# Fitting a minibinder to a Pontibacter DUF4296 protein

One glutamate stood out on the target, a DUF4296 domain-containing protein from Pontibacter. It formed hydrogen bonds with the backbone of a 66-residue minibinder just where a binder loop turned into helix 4. Beside it lay a largely hydrophobic surface, which the binder covered with helices 3 and 4.

Target sequence: MIPQPKMVRILADIHTVEALIEQHVSYPDTALMVFNKEQADILEKHGVKQEEFKATYDYYLNHIAEMDKLYEIVVDTLSVRESKEQAAQGIQPQEQDPAPAGPVPPTVN

Starting binder sequence: SRRRALRRFAEAAQNMSDEELADEVERILEDEDDPEEKRKVLSMYRALQKVPPIKFLILLMAEDDD

Backbone model:
Amino acid sequence: MIPQPKMVRILADIHTVEALIEQHVSYPDTALMVFNKEQADILEKHGVKQEEFKATYDYYLNHIAEMDKLYEIVVDTLSVRESKEQAAQGIQPQEQDPAPAGPVPPTVN
Amino acid sequence: SRRRALRRFAEAAQNMSDEELADEVERILEDEDDPEEKRKVLSMYRALQKVPPIKFLILLMAEDDD
């Protein structure tokens, strides 16, 4: 059984790859081949066997409330990754650094 | 047979619009008597609604046994 924090990271990686495939790969057979390779690479990166992943996911499939909680965390994780990607591309929806210099001086114009 | 409902869902998710898929999910749940199979289909459908790019993971989970 894969611990939930690792399962979240694995699923976030998998769903990121699925989104990229949907954006860039038009042929269904090619898309499936790319997914199968990328999914295997993701599991290897996390030191997890395919059987372990499938057994853990199957457990969540049978426990709807736990599945819902898992996917809420996955959604939050993906949202954080999207924000980091936007910053890396020079797209910054929030430019604010947390360290303001002090009170704003009065503007007289 | 094991995972019959999940395989039916997986195929539907590849080929149907959101509205068609919702109707098909309802039919799958009506046709299936095994509570475990029903839970799996419902759980996967709820996951799809939260994270739409999930269709290949659905296929992976439907593949295992016949």

No experiment stands behind these structures or binding outcomes; all are predictions.

The glutamate was target Glu18. Binder helix 4 lay against target Phe35, Phe53 and Tyr57, while binder helix 3 ran past target Leu61, Ile64 and Asp68. Each variant was made from, and compared with, the best design so far, called the working design. Below, target residues are marked as such, and all others belong to the binder.

## The facing sides of helices 3 and 4

Leu57 to Phe, in helix 4, seemed not to matter for predicted binding. Leucine touched target Phe53 and Tyr57, and the ring also reached target Leu11, Ile14, His15 and Phe35. However, Lys50 and Pro53 lost hydrogen bonds, which may have offset the fuller packing. Leucine stayed.

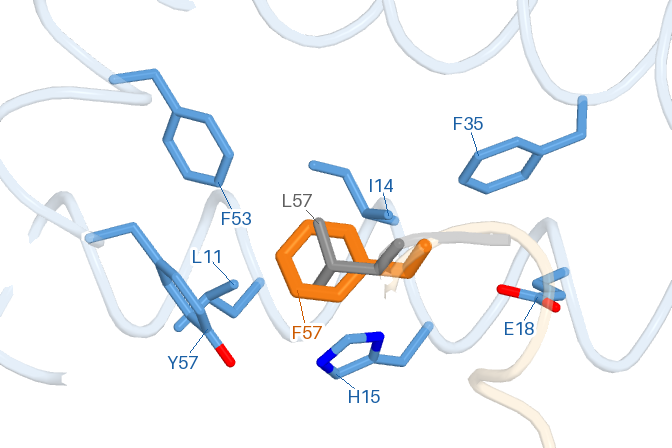
Leu57 to Phe, with the old side chain gray, the new one orange and target residues, including Phe35, Phe53 and Tyr57, blue. In every panel, a dashed line is a polar contact in that particular model; only those that persist from model to model count as bonds in the text.

Against the target, the Lys40 to Gln variant was predicted to perform better than the working design. This helix 3 position traded a salt bridge with target Asp58 for a hydrogen bond to target Asn62, still resting on target Leu61. A neutral amide costs less to shield from water than a charge does, which may have suited a spot beside leucine. Gln40 was carried forward.

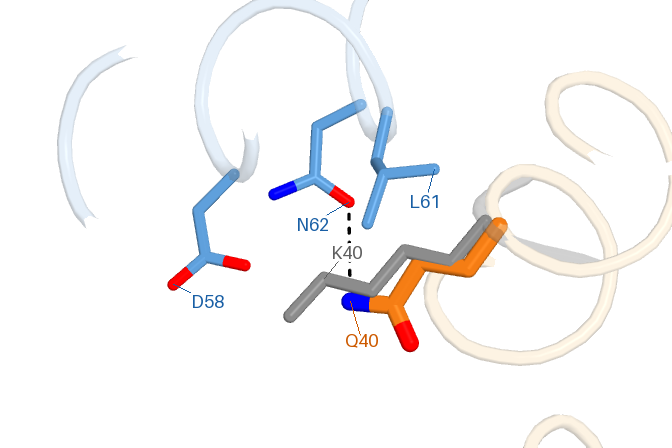
Lys40 to Gln beside target Asp58, Leu61 and Asn62.

As I read the prediction, Met44 to Phe with Met61 to Leu was a large loss for binding. Position 44 in helix 3 still met target Tyr57 and Leu61, and position 61 in helix 4 still met target Lys54 and Tyr57, so the contacts did not explain the drop. Flexible methionines may have fitted around that tyrosine more easily, and both were retained.

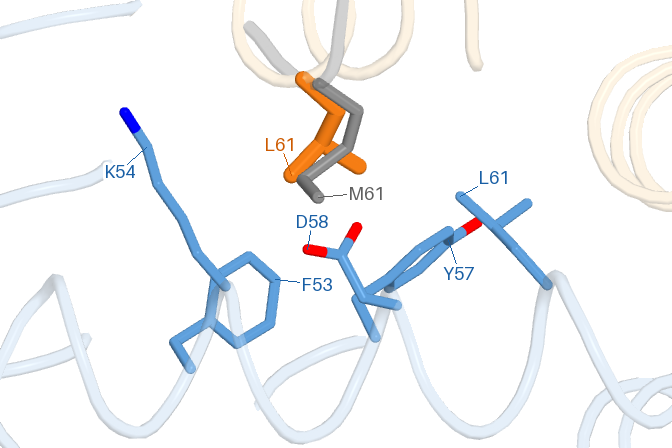
Met61 to Leu near target Lys54, Tyr57 and Asp58.

If I had to sum up the prediction for Arg46 to His, Pro52 to Tyr, Phe56 to Lys and Met61 to Arg together, it would be far worse. No reliable bound arrangement emerged. Pro52, in the loop, had only grazed the target, but Arg46 had paired with target Asp68, and Phe56 and Met61 had covered largely nonpolar surfaces. Removing that arginine while charging two packing positions plausibly cost too much.

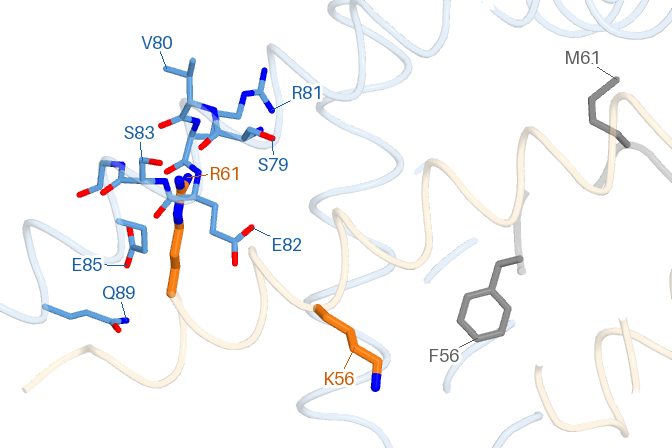
Phe56 to Lys and Met61 to Arg, laid onto the earlier design's pose, with target Ser79 through Glu85 and Gln89.

With Phe56 to Ala alone, the result was a looser predicted binder than the working design. Near the start of helix 4, alanine kept the backbone hydrogen bond to target Glu18 and still touched target Phe35, but could not reach target Ile21, Ala31 or Leu32. The backbone bond apparently needed a substantial side chain packing beside it.

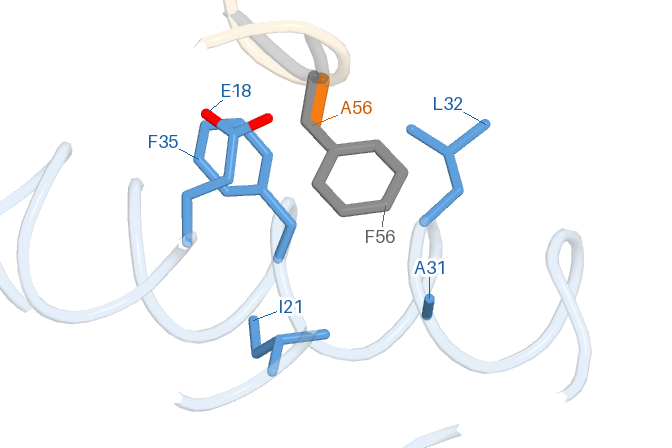
Phe56 to Ala among target Glu18, Ile21, Ala31, Leu32 and Phe35.

Combining Gln40 to Trp, Ser43 to Met, Ile54 to Ala and Met61 to Phe seemed to hurt predicted binding badly, and the binder could not be placed with confidence. Gln40 and Ser43 had hydrogen-bonded to target Asn62 and the backbone of target Leu61, while Ile54 had leaned on target His15 and Tyr71. Crowding in the helices and a gap in the loop were both possible causes.

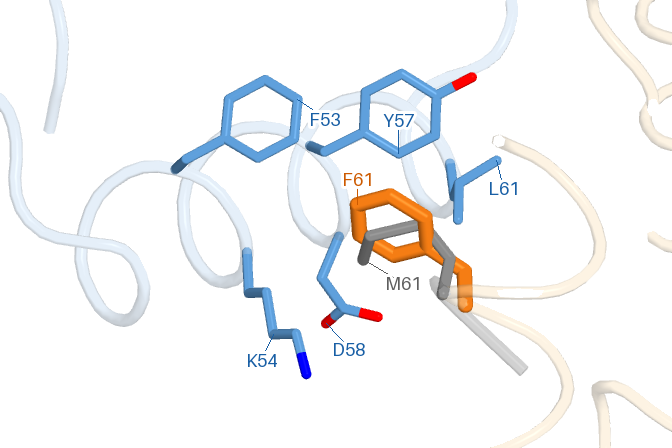
Met61 to Phe near target Phe53, Lys54 and Tyr57.

## The surface around target Leu61

The Leu6 to Val variant performed worse in the prediction than the working design. Leu6, in helix 1, only brushed target Leu61, and valine made no lasting contact. Met44 also lost its contact with target Tyr57, so the shorter, branched residue may have acted indirectly, through the binder's own packing.

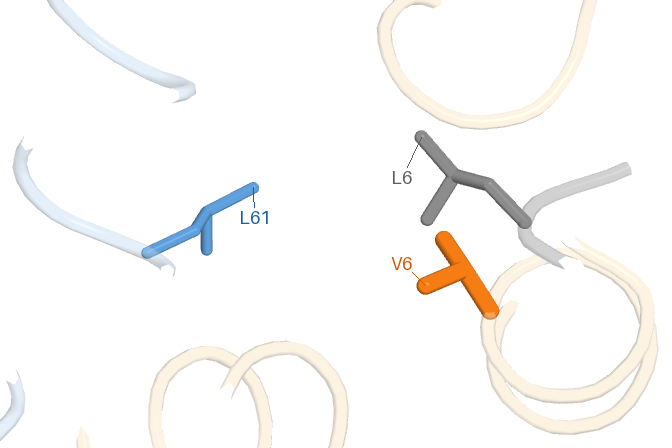
Leu6 to Val with target Leu61.

The way I saw it, Leu42 to Thr with Met44 to Tyr was a predicted loss. Both helix 3 positions kept their partners, target Ile64 for the first and target Tyr57 and Leu61 for the second, although Pro53 lost its hydrogen bond to target His15. Each substitution brought a hydroxyl to a nonpolar contact, a possible mismatch, but their effects could not be separated.

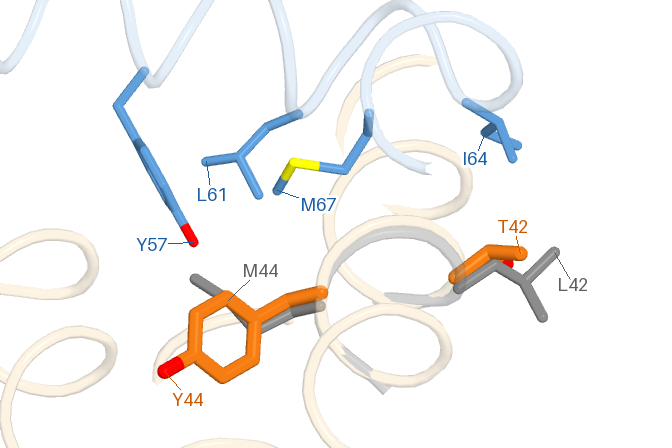
Met44 to Tyr and Leu42 to Thr against target Tyr57, Leu61, Ile64 and Met67.

In a word, the computed outcome of Arg39 to Lys with Leu60 to Lys was worse. Position 39 in helix 3 shifted from target Ile64 to target Asn62. In helix 4, Leu60 had rested against target Gln39 and Lys54, whereas its replacement brought a positive charge close to that target lysine. Repulsion may have contributed, and the working design stayed unchanged.

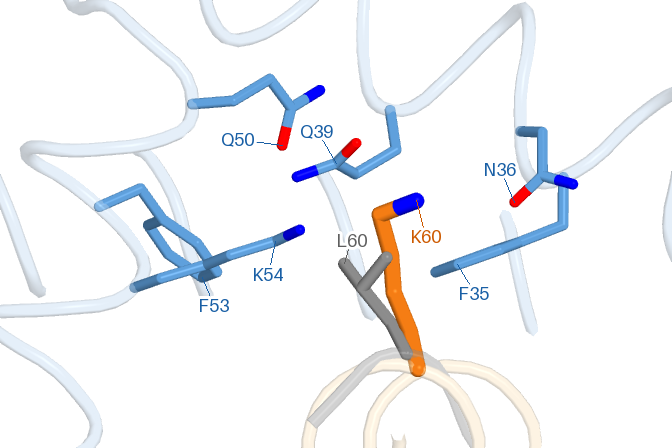
Leu60 to Lys near target Gln39, Phe53 and Lys54.

## The connecting loop and its flanks

Pro53 to His and Ile54 to Met were evaluated together, giving a tighter predicted binder than the working design. His53 kept the backbone hydrogen bond to target His15 and the contact with target Ala19, and added a hydrogen bond to target Glu22. Met54 covered target His15 and Tyr71, as isoleucine had. The new polar contact offered a reasonable explanation, though either substitution could have helped. Both were carried forward.

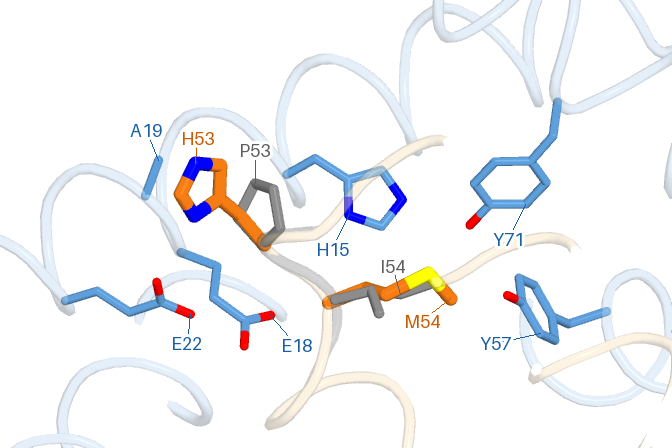
Pro53 to His and Ile54 to Met beside target His15, Ala19, Glu22 and Tyr71.

Pro52 to Trp appeared to hurt modelled binding. Proline had no stable partner, while tryptophan reached target Pro103 and Pro106 near the chain's end. Meanwhile, Val51 let go of target Leu78, and Met54 of target Tyr71. The loop may have traded useful helix contacts for less valuable ones.

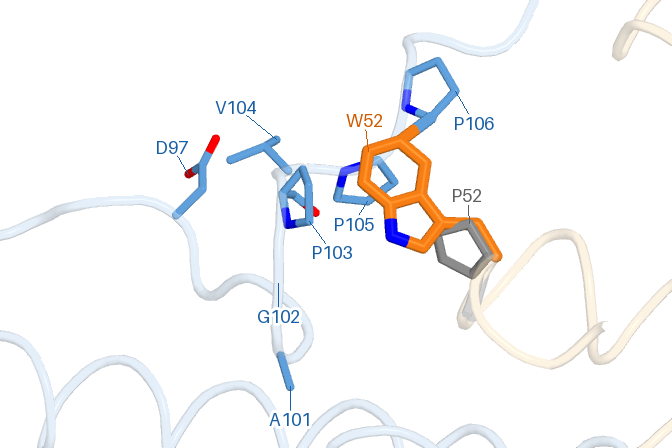
Pro52 to Trp near target Pro103, Val104, Pro105 and Pro106.

The variant with Leu57 to Phe and Leu59 to Ala was computed to perform on par with the working design. The ring again reached target Leu11, Ile14, His15 and Phe35, and alanine gave up only a faint touch on target Leu32. His53 lost its backbone hydrogen bond, perhaps another trade between helix packing and loop fit. Neither substitution was kept.

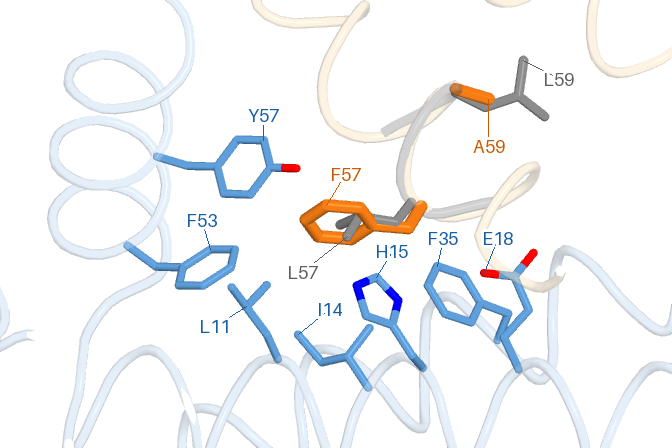
Leu57 to Phe and Leu59 to Ala, with target Leu11, Ile14, Phe35 and Phe53.

I read Asp18 to Ile, Met44 to Trp, Lys50 to Ile and Phe56 to Gly as a large predicted loss. The complex was too uncertain to show new contacts. Binder Asp18, in helix 2, had no steady partner, but Met44 had lain against target Tyr57 and Leu61, and Lys50 had paired with target Asp68. Isoleucine cannot make that salt bridge, and glycine removed a ring whose loss had already hurt on its own.

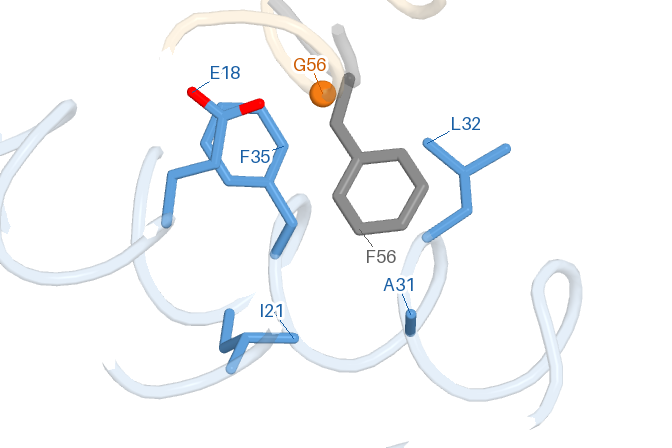
Phe56 to Gly beside target Glu18, Ala31, Leu32 and Phe35.

For Leu6 to Glu, Glu36 to Arg, Lys50 to Arg and Leu60 to Val, my one-word summary of the prediction was worse. Arg50 preserved the salt bridge to target Asp68, and position 36 remained marginal. Val60 touched target Phe35 in place of target Gln39 and Lys54. Glu6 made no steady contact and put a charge where even valine had been unfavorable, making it one suspect among several.

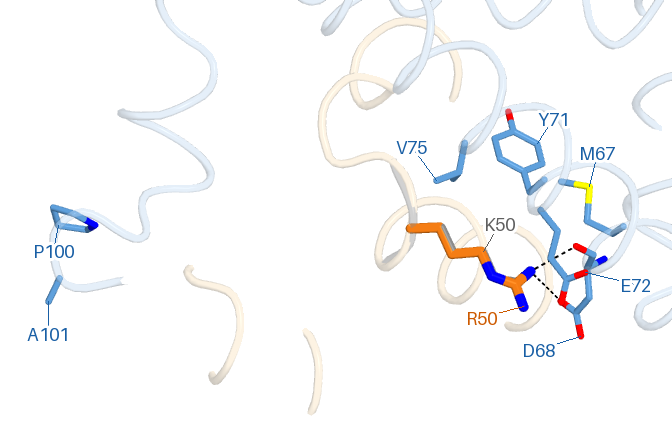
Lys50 to Arg near target Asp68, Tyr71 and Glu72.

## Helix 4 and its neighbors

Next came Asn15 to Val, Leu57 to Phe, Leu60 to Phe and Asp66 to Gln, and the resulting binder was expected to hold the target more tightly than the working design. Phe57 made its familiar broad contacts, while Phe60 added packing against target Gln50 and Phe53 and a backbone hydrogen bond to target Lys54. The rings may have cooperated around target Phe53. Positions 15, in helix 1, and 66, at the terminus, lacked steady target contacts but could have acted through the fold. All four substitutions entered the working design.

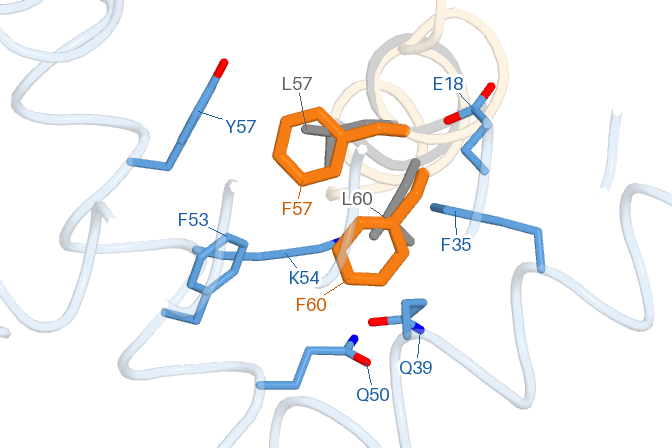
Leu57 to Phe and Leu60 to Phe among target Phe35, Gln39, Gln50, Phe53 and Lys54.

Arg3 to Met, Lys55 to Glu, Phe56 to Glu and Phe60 to Tyr together seemed to hurt predicted binding severely. Met3, near the binder's start, lost the salt bridge to target Asp58. Both new glutamates sat near target Glu22, and Glu56 also approached target Glu18. Acid facing acid probably outweighed any benefit from the hydrogen bond between Tyr60 and target Gln50.

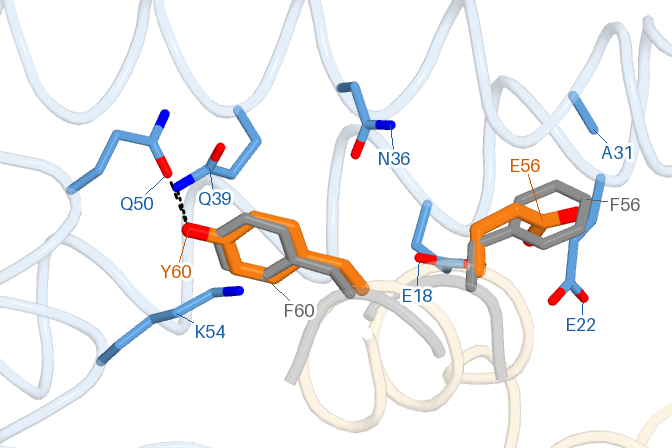
Phe60 to Tyr and Phe56 to Glu, with target Glu18, Glu22, Gln50 and Lys54.

The Phe60 to Leu variant performed about level with the working design in the prediction. Leucine retained only the contact with target Gln39, although Met61 now reached target Phe53. The ring at position 60 was therefore unlikely to explain the earlier gain alone. With no advantage to reverting, Phe60 stayed.

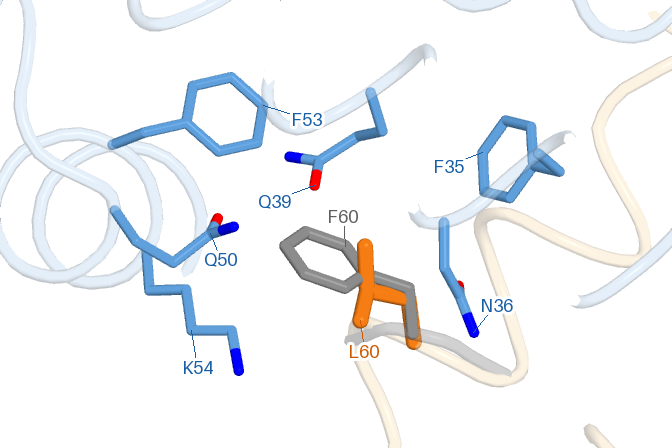
Phe60 to Leu near target Gln39, Gln50, Phe53 and Lys54.

To my eye, Ser43 to Ala with Lys55 to Arg was a non-event for predicted binding. In helix 3, alanine gave up the hydrogen bond to the backbone of target Leu61 and gained packing against target Ile64, possibly an even exchange. Position 55 held target Glu18 through its backbone, which arginine also did. Neither was adopted.

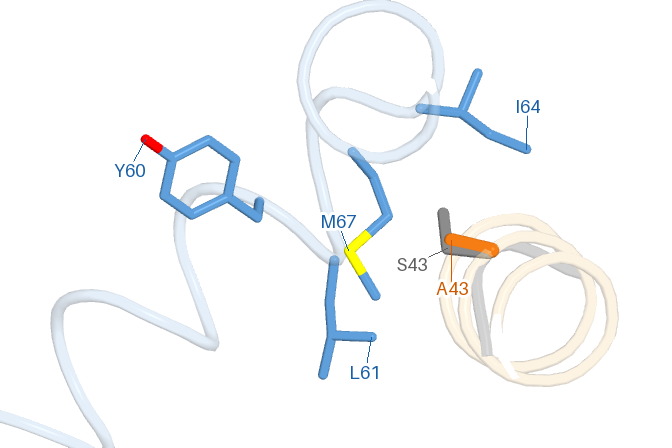
Ser43 to Ala beside target Tyr60, Leu61, Ile64 and Met67.

The word for Phe56 to Arg, as predicted, was neutral. Arginine preserved the backbone hydrogen bond and the packing against target Ala31, Leu32 and Phe35, and added a salt bridge to target Glu18. Its long side chain apparently supplied the reach that alanine lacked, suggesting that an aromatic ring was not essential. Phe56 remained.

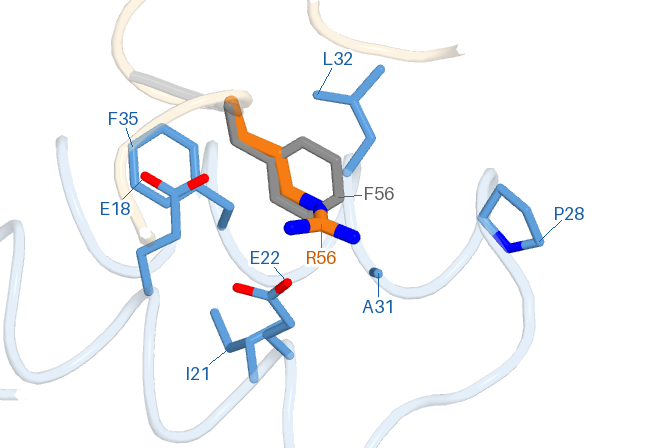
Phe56 to Arg among target Glu18, Ala31, Leu32 and Phe35.

## The whole interface

The best design carried Asn15 to Val, Lys40 to Gln, Pro53 to His, Ile54 to Met, Leu57 to Phe, Leu60 to Phe and Asp66 to Gln. It was predicted to bind far better than the starting design, with a confidently modelled interface.

Final binder sequence: SRRRALRRFAEAAQVMSDEELADEVERILEDEDDPEEKRQVLSMYRALQKVPHMKFFILFMAEDDQ

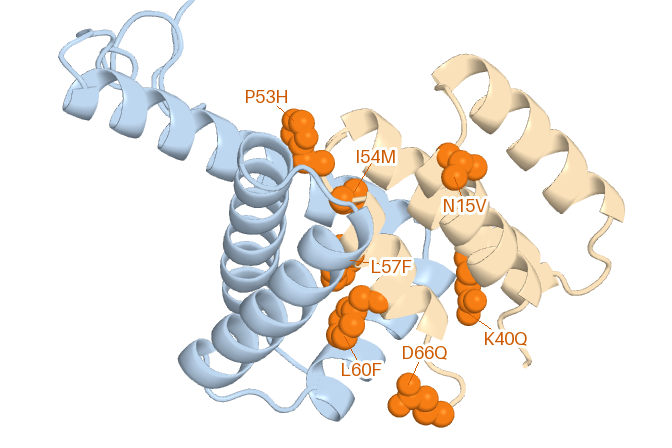
The whole final complex, with the target pale blue, the binder pale orange and the side chains that differ from the start as orange spheres.

The predictions favored a binder that presented the backbone of positions 55 to 57 to target Glu18 and packed closely around it. Position 56 needed reach, from phenylalanine or arginine, while positions 57 and 60 accepted leucine or phenylalanine. In the loop, they favored proline at 52 and the pairing of His53, facing target Glu22, with Met54. Along helix 3, glutamine was preferred to lysine at 40, and the best design retained Leu42 and Met44 for packing, with Arg46 and Lys50 facing target Asp68.

The predictions argued against shrinking Phe56 or replacing Leu6. Less directly, since these came in combinations, they also discouraged acids near target Glu18 and Glu22, lysine at position 60 beside target Lys54, aromatic rings at 44 and replacements for Met61. Extra contacts were no guarantee of better predicted binding, especially when the loop gave up its own in exchange.